The target is precorrin methylase from Rhodobacterales, or possibly a single domain of it. The site brings together loops, strands and helices, with several charged side chains and backbone groups available for hydrogen bonding.

Target sequence: MECRKMQVIAGFGFRGSAGLDSLRDALHRTAQSHRLTALATPADKAEAACLRALANDLNLPVIAVTAENLNQPKTASHSPRVQQLRKTGSVAEAAALSAAGTGARLISTRQVSHDRTATCAVAEGGT

Starting 73-residue minibinder: MKRKLTKEEKEILKFLYRNKKEIGKLAKGRTPKEAFDAFVDLLVKNLGISLADQPDEFEDYLEEEFKEKIKKQ

Here is the predicted structure of the unmutated complex.
Amino acid sequence: MECRKMQVIAGFGFRGSAGLDSLRDALHRTAQSHRLTALATPADKAEAACLRALANDLNLPVIAVTAENLNQPKTASHSPRVQQLRKTGSVAEAAALSAAGTGARLISTRQVSHDRTATCAVAEGGT
Amino acid sequence: MKRKLTKEEKEILKFLYRNKKEIGKLAKGRTPKEAFDAFVDLLVKNLGISLADQPDEFEDYLEEEFKEKIKKQ
Repeated sequence: MECRKMQVIAGFGFRGSAGLDSLRDALHRTAQSHRLTALATPADKAEAACLRALANDLNLPVIAVTAENLNQPKTASHSPRVQQLRKTGSVAEAAALSAAGTGARLISTRQVSHDRTATCAVAEGGT
Repeated sequence: MKRKLTKEEKEILKFLYRNKKEIGKLAKGRTPKEAFDAFVDLLVKNLGISLADQPDEFEDYLEEEFKEKIKKQ
């Protein structure tokens, strides 16, 4: 049986004061930390030391999500109505959905770290 | 802001504009940055909204709006 590659993406939002433990806490609150294939965050945050440290600890790549893709997470549909129904207001959810690809769905809605400096959501998608 | 605000972004700005006395109290004995951080805590407590989950450009806009409001109090 040919192995299907399921993308399971942890998307992150975080403030400048967030540390590695902030991201770890938000991720663990999703209950999805054991099946990830990549981390995702907005492109302007992809170089953050705390996120790079988490990616290194998990041995996962970081997907930088452009501002265009963050505001309009990719769907299987060109319909603006479908895209507007997927507006979440959550950076973490938008990053996860965008990085997970066409047909992505959330398997964890956003979770907030105890110190309130980081959020994480998890999406799975197809390709 | 040049783009359409999300529902959460609108709620945050409404809270800022409608709570002038409470916002003014945050500035007492604090730098503007410290007052803004205390305001962020109020957003979590009153709205359940974390700025960690909002775009940086909105946070920057909100901080400028907040600092202008405490100067005008």

Every structure and outcome here is a computed prediction, and none has been measured in the lab.

At the start, the binder's third helix faces target Arg15 and Arg116, the following loop reaches toward target Phe14, Ser90 and Thr119, and the fourth helix begins beside target Asp44 and Lys45. Each candidate is made from, and compared with, the best design so far, called the parent.

## Candidate 1: V44S/D53E

Problem: What happens when V44S shrinks a third-helix side chain and D53E lengthens an acid in the loop?

Solution: Predicted affinity decreases, so the parent stays. Binder Val44 normally rests against target Arg116, while binder Asp53 hydrogen-bonds to target Ser90, Thr119 and the backbone of Val91 and Ala92. The candidate cannot be placed reliably on the target, and either edit could be responsible.

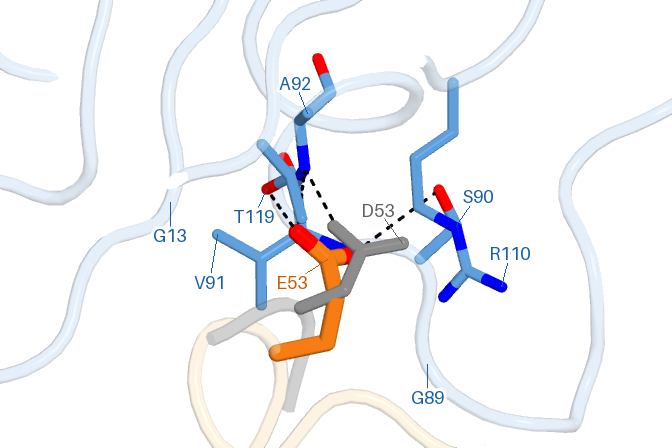
D53E near target Ser90, Arg110 and Thr119, with the old side chain gray, the new one orange and target residues blue. These views use one predicted model apiece and draw its polar contacts as dashes; the description keeps to bonds found in a majority of the models.

## Candidate 2: K45D/D53E

Problem: How does D53E fare alongside K45D, a charge reversal in the third helix?

Solution: The pair is predicted to destabilize the complex greatly. Binder Lys45 has no lasting target contact to lose, whereas binder Asp53 holds its hydrogen bonds and a salt bridge to target Arg110. Lengthening that acid may disturb the network, though no dependable bound structure emerges to show it.

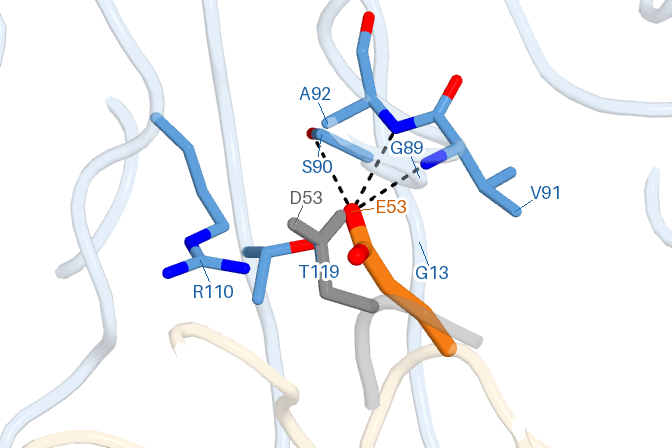
D53E beside target Ser90, Val91, Ala92 and Thr119.

## Candidate 3: E8D/L51R

Problem: E8D shortens a first-helix acid, and L51R adds positive charge to the loop. What follows?

Solution: Predicted affinity decreases sharply, and the binder's placement becomes uncertain. In the parent, binder Glu8 forms a salt bridge with target Arg110, and binder Leu51 grazes target Arg15. A shorter acid might fall out of reach, and neighboring arginines might repel each other.

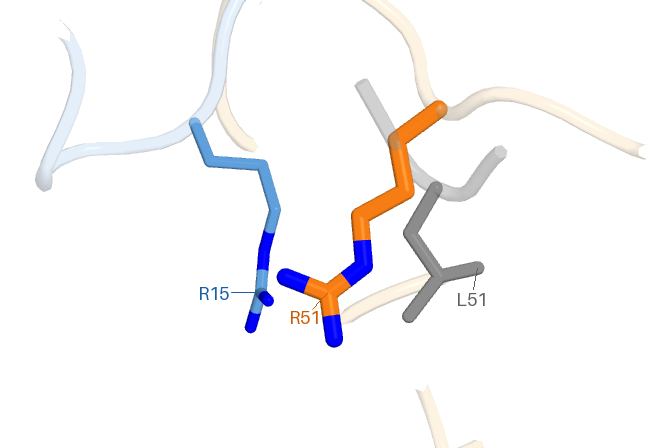
L51R near target Arg15, with the candidate overlaid on the parent's pose.

## Candidate 4: D53S/Q54E

Problem: What if D53S/Q54E moves the loop's negative charge one position along?

Solution: A large decrease in predicted affinity follows, with no clear binding arrangement. Binder Gln54 only brushes target Gly89 and Val91, so the removal of binder Asp53 is the likelier cause. Serine can make hydrogen bonds but cannot replace a salt bridge to target Arg110.

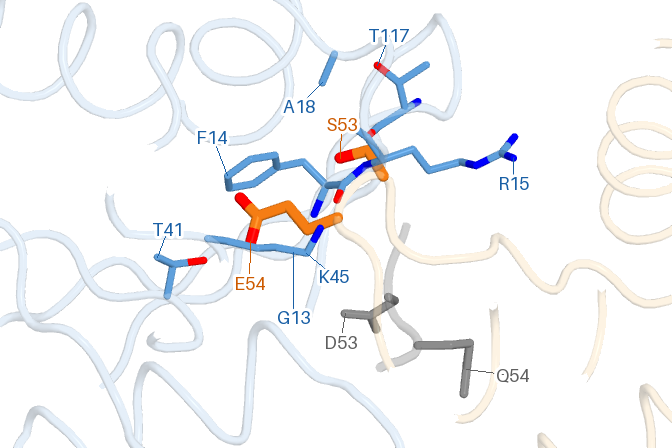
D53S/Q54E overlaid on the parent's pose, with target Phe14, Arg15, Lys45 and Thr117.

## Candidate 5: K45D/D53E/D56N

Problem: What does K45D/D53E do when D56N also neutralizes an acid at the start of the fourth helix?

Solution: The trio is predicted to stabilize the complex, and this becomes the parent. Binder Asp56 paired with target Lys45 but sat close to the like-charged target Asp44. Asn56 hydrogen-bonds to both. Binder Asp45 gains a salt bridge to target Arg116, and binder Glu53 keeps most of aspartate's network. Elsewhere, binder Leu51 settles against target Arg15, while binder Glu8 loses its bridge to target Arg110.

Only D56N separates this design from candidate 2, so it makes the difference in this background, probably by relieving repulsion while preserving hydrogen bonding.

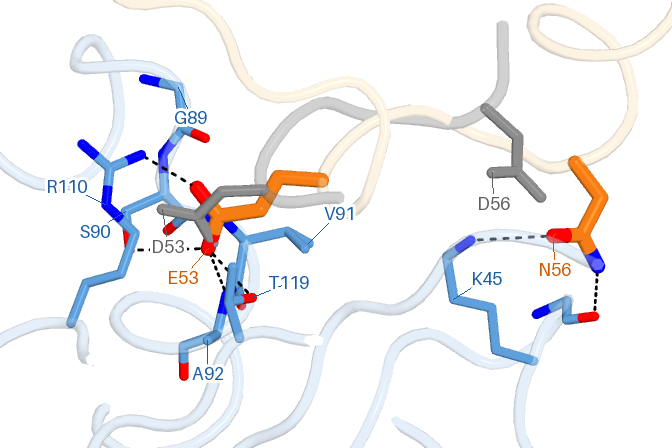
D53E/D56N with target Asp44, Lys45, Ser90, Arg110 and Thr119.

## Candidate 6: V44S/P55S

Problem: V44S/P55S puts serines in the third helix and the loop. How does the complex respond?

Solution: Predicted affinity increases, and both edits carry forward. The contacts do not explain why: binder Ser44 touches target Arg116 less than valine did, and binder position 55 still only skims target Asp44 and Lys45. Replacing the rigid proline may let the loop relax, but neither edit is tested alone.

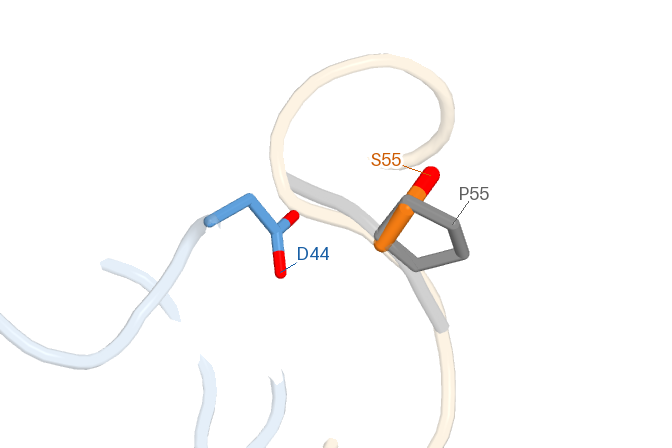
P55S beside target Asp44.

## Candidate 7: S44A/E53Y/E57L

Problem: What comes of making three side chains more hydrophobic with S44A/E53Y/E57L?

Solution: The set is predicted to destabilize the complex severely, leaving no trustworthy pose. Binder Ser44 and Glu57 make only glancing contacts, with target Arg116 and Asp44 respectively. Suspicion therefore falls on binder position 53, where a bulky, neutral ring replaces a carboxylate with several hydrogen-bond partners.

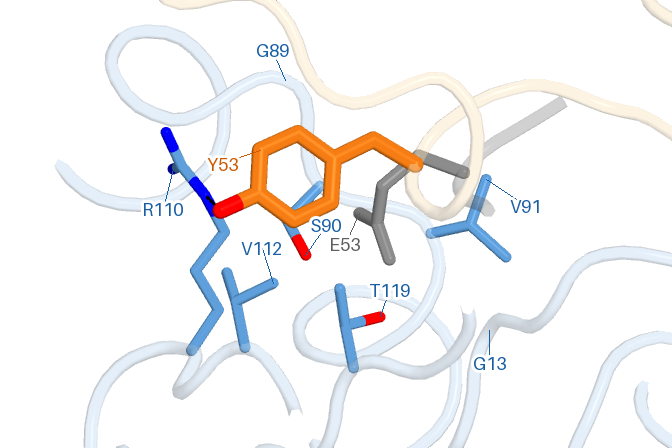
E53Y among target Ser90, Val91, Arg110 and Thr119.

## Candidate 8: S44Q/E53Q

Problem: How do glutamines behave in the third helix and the loop, as S44Q/E53Q?

Solution: Predicted affinity decreases steeply, and the bound geometry is unresolved. Glutamine matches binder Glu53 in size but swaps an accepting oxygen for a donor group, which may suit the backbone of target Val91 and Ala92 poorly. Enlarging binder Ser44 beside target Arg116 could also contribute.

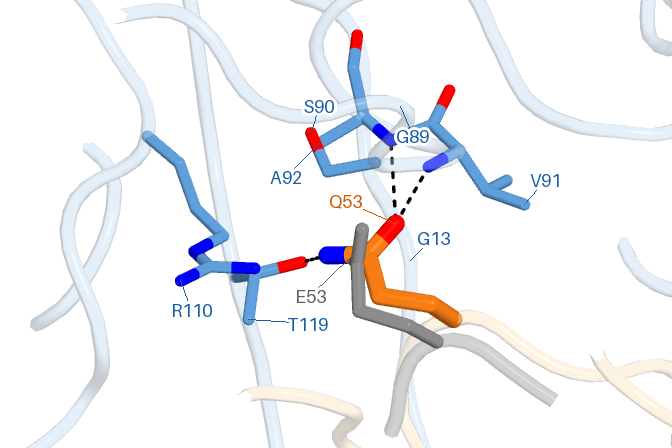
E53Q with target Ser90, Val91, Ala92 and Thr119.

## Candidate 9: D45Y/A52Y

Problem: D45Y/A52Y brings aromatic rings to the third helix and the loop. What is the effect?

Solution: The edits are predicted to destabilize the complex strongly. Binder Ala52 lies against target Phe14 and Ala118, sharing a backbone hydrogen bond with Phe14, so tyrosine may lack room. Replacing binder Asp45 also removes a charge partner for target Arg116. No reliable pose is available to check either idea.

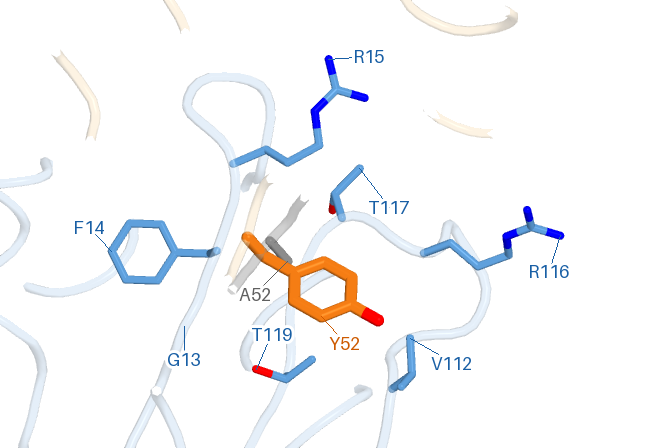
A52Y near target Phe14, Arg15 and Thr117.

## Candidate 10: L51A/E53D/E59Y

Problem: What if L51A/E53D trims two loop residues while E59Y puts a ring on the fourth helix?

Solution: Predicted affinity decreases greatly, and the binder finds no definite position. In the parent, binder Leu51 and Glu59 both lean on target Arg15. Glu59 also pairs with its charge and hydrogen-bonds to the backbone of target Gly16. These contacts are at risk, and the shorter acid at binder position 53 could shift the loop.

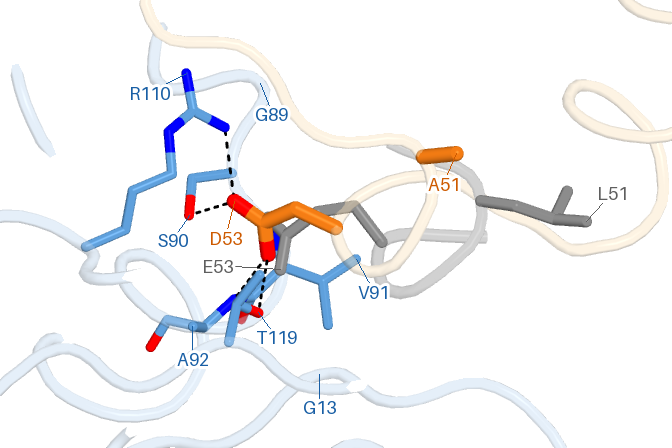
L51A/E53D with target Ser90, Val91, Arg110 and Thr119.

## Candidate 11: D41E/E53I

Problem: How does a longer third-helix acid combine with a branched, nonpolar loop residue in D41E/E53I?

Solution: This combination is predicted to destabilize the complex substantially, with no credible docked structure. Isoleucine cannot reproduce the side-chain hydrogen bonds from binder Glu53 to target Ser90 and Thr119. D41E keeps the charge that pairs with target Arg116 and seems milder, although its effect is not isolated.

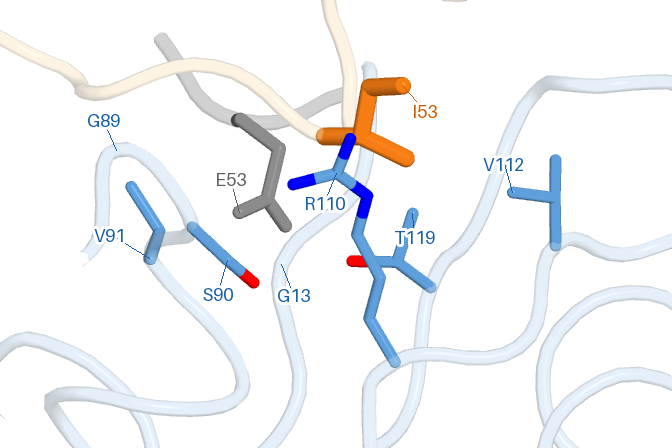
E53I beside target Ser90, Arg110 and Thr119.

## Candidate 12: D45W/N56E

Problem: D45W/N56E takes an acid from the third helix and adds one to the fourth. What results?

Solution: Predicted affinity decreases by a wide margin, and the new contacts cannot be assigned. Tryptophan cannot keep binder Asp45's salt bridge to target Arg116. Replacing binder Asn56 with glutamate probably also revives the repulsion with target Asp44.

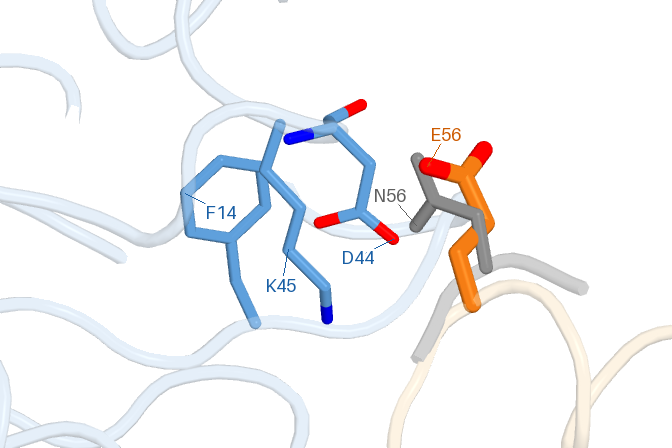
N56E with target Phe14, Asp44 and Lys45.

## Candidate 13: L51A/E53D/E59I

Problem: What does L51A/E53D do when its fourth-helix partner is E59I?

Solution: Predicted affinity is essentially unchanged, so the parent stays. Binder Ala51 still touches target Arg15, and binder Asp53 keeps the hydrogen bonds while forming a salt bridge with target Arg110. Binder Ile59 makes no lasting contact, and binder Asn56 loses its bonds to target Asp44. Gains elsewhere, including binder Glu8 pairing with target Arg110, may compensate.

Candidate 10 differs only at position 59, which points to its tyrosine as the problem, more than the loss of glutamate.

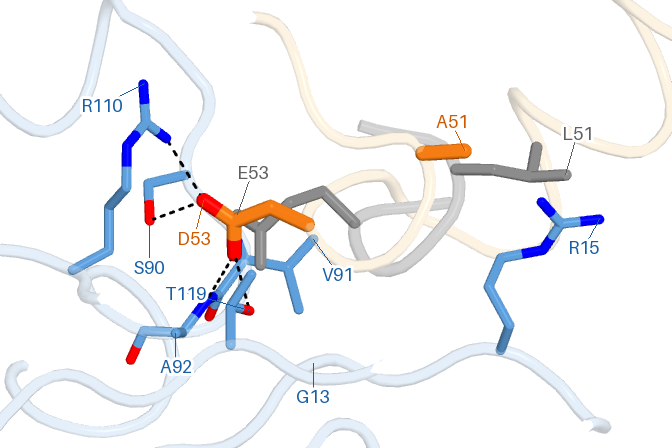
L51A/E53D near target Arg15, Ser90, Arg110 and Thr119.

## Candidate 14: L51Q/N56I

Problem: What happens when L51Q makes the loop more polar and N56I makes the fourth helix less so?

Solution: The exchange is predicted to destabilize the complex greatly. Binder Gln51 lies against target Arg15 as leucine did. Binder Ile56 rests on target Lys45 but gives up asparagine's hydrogen bonds to target Asp44 and Lys45. That loss is the likeliest cause, despite a new bond from binder Ala52's backbone to target Lys45.

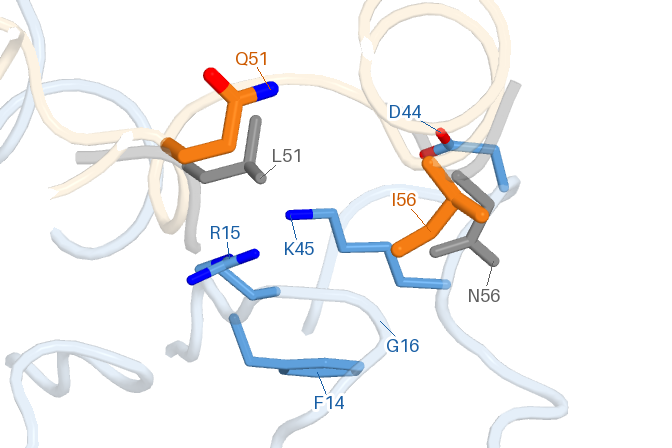
L51Q/N56I with target Arg15, Asp44 and Lys45.

## Candidate 15: A52S/Q54E/S55T

Problem: How does the loop take three chemically modest edits, A52S/Q54E/S55T?

Solution: Predicted affinity decreases sharply, and no convincing pose remains. Serine adds a hydroxyl where binder Ala52 meets target Phe14 and Ala118. Binder Gln54, whose backbone bonds to target Lys45, becomes an acid that might repel target Asp44. Binder Ser55 makes little contact, but threonine could alter the loop's shape.

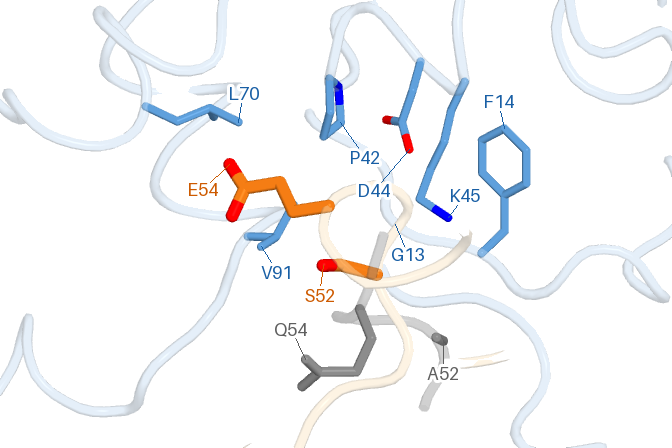
A52S/Q54E overlaid on the parent's pose, with target Phe14, Asp44, Lys45 and Val91.

## Candidate 16: K28G/N56D

Problem: K28G puts glycine in an earlier loop, and N56D restores a starting residue. What do they do together?

Solution: They are predicted to destabilize the complex heavily, leaving its geometry in doubt. Trading binder Asn56, a hydrogen-bond partner of target Asp44, for an acid probably brings back the repulsion, consistent with candidates 2 and 5. Binder Lys28 has no persistent target contact, though glycine could loosen the fold.

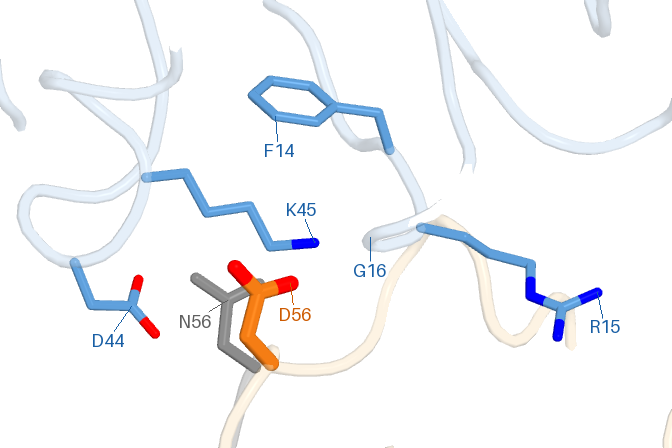
N56D beside target Asp44 and Lys45.

## Candidate 17: F15Y/S50Q

Problem: What follows when F15Y adds a hydroxyl in the first helix and S50Q lengthens a loop side chain?

Solution: Predicted affinity increases, making this the new parent. Binder Ser50 scarcely reached the target, whereas Gln50 nestles against target Val112 and Thr119. Binder Glu53 regains its salt bridge to target Arg110, and binder Ser44 now rests on target Arg116. Binder position 15 has no steady contact before or after, so S50Q is the more plausible contributor, although F15Y could act indirectly.

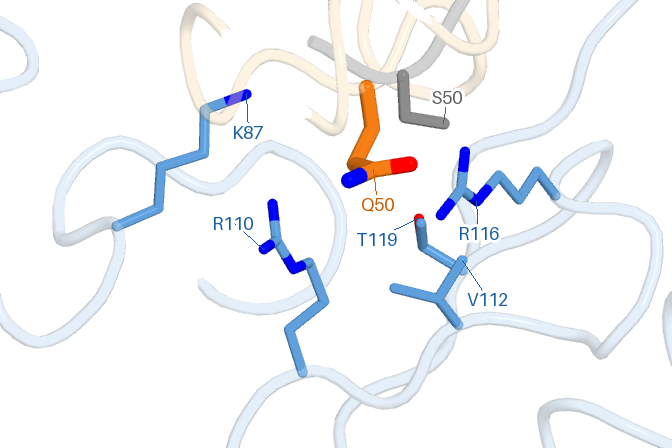
S50Q with target Arg110, Val112, Arg116 and Thr119.

## Candidate 18: E8K/A52M/E59A

Problem: What is the effect of removing two helical acids and enlarging a loop residue with E8K/A52M/E59A?

Solution: There is a large decrease in predicted affinity, with no secure placement. Methionine may crowd binder Ala52's spot against target Phe14, Thr117 and Ala118. E59A removes a salt bridge to target Arg15, though candidate 13 tolerates that loss. Binder Glu8 has no stable contact in this parent.

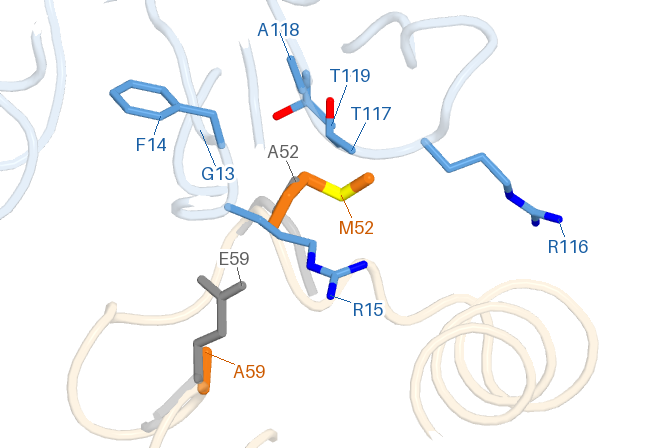
A52M/E59A near target Phe14, Arg15, Thr117 and Ala118.

## Candidate 19: D41S/E59K

Problem: What if D41S neutralizes a third-helix acid and E59K reverses a fourth-helix charge?

Solution: The pair is predicted to destabilize the complex severely, and the parent stays. Binder Asp41 and Glu59 form salt bridges with target Arg116 and Arg15 respectively. Neither replacement can do so, and lysine may repel Arg15, though the modelled pose is too uncertain to tell.

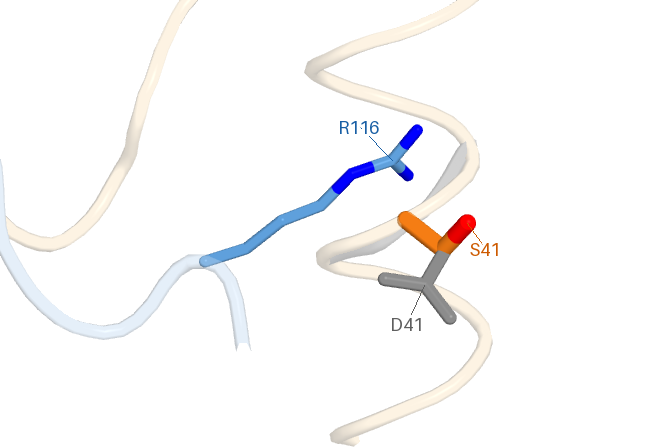
D41S beside target Arg116, with the candidate overlaid on the parent's pose.

## What this target wants

The best design overall is candidate 17, which carries F15Y/V44S/K45D/S50Q/D53E/P55S/D56N and has far higher predicted affinity than the start.

Final sequence: MKRKLTKEEKEILKYLYRNKKEIGKLAKGRTPKEAFDAFVDLLSDNLGIQLAEQSNEFEDYLEEEFKEKIKKQ

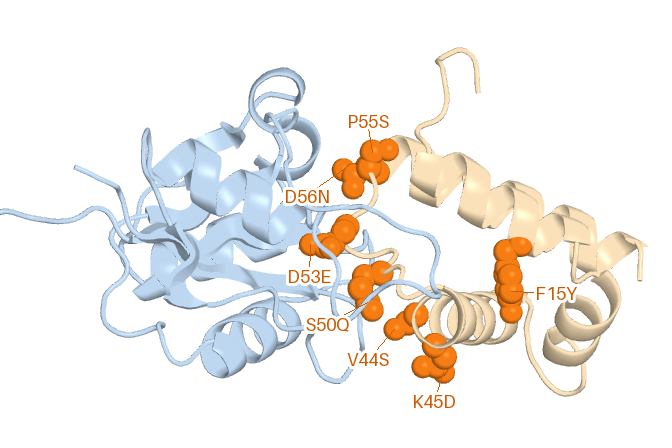
The final complex, with the target pale blue, the binder pale orange and side chains that differ from the start as orange spheres.

The predictions favor a closely fitted loop with an acid at binder position 53. Either glutamate or aspartate, depending on the surrounding sequence, can engage target Ser90, Thr119, Arg110 and the backbone of Val91 and Ala92. Nearby, they favor a small alanine at binder position 52, bonded to target Phe14's backbone, and probably glutamine at binder position 50 to reach target Val112 and Thr119.

The clearest single preference is for neutral, hydrogen-bonding asparagine at binder position 56, facing target Asp44 and Lys45. Acids complete the modelled interface: binder Asp41 and Asp45 meet target Arg116, while binder Asp37 and Glu59 meet target Arg15, although Glu59 is replaceable in one background.

The predictions argue against an acid or isoleucine at binder position 56, anything larger than alanine at 52, an uncharged residue at 53, tyrosine or lysine at 59, and aromatic rings at 45. Most of these warnings come from combined edits, so they describe patterns across candidates more firmly than the effect of any one residue.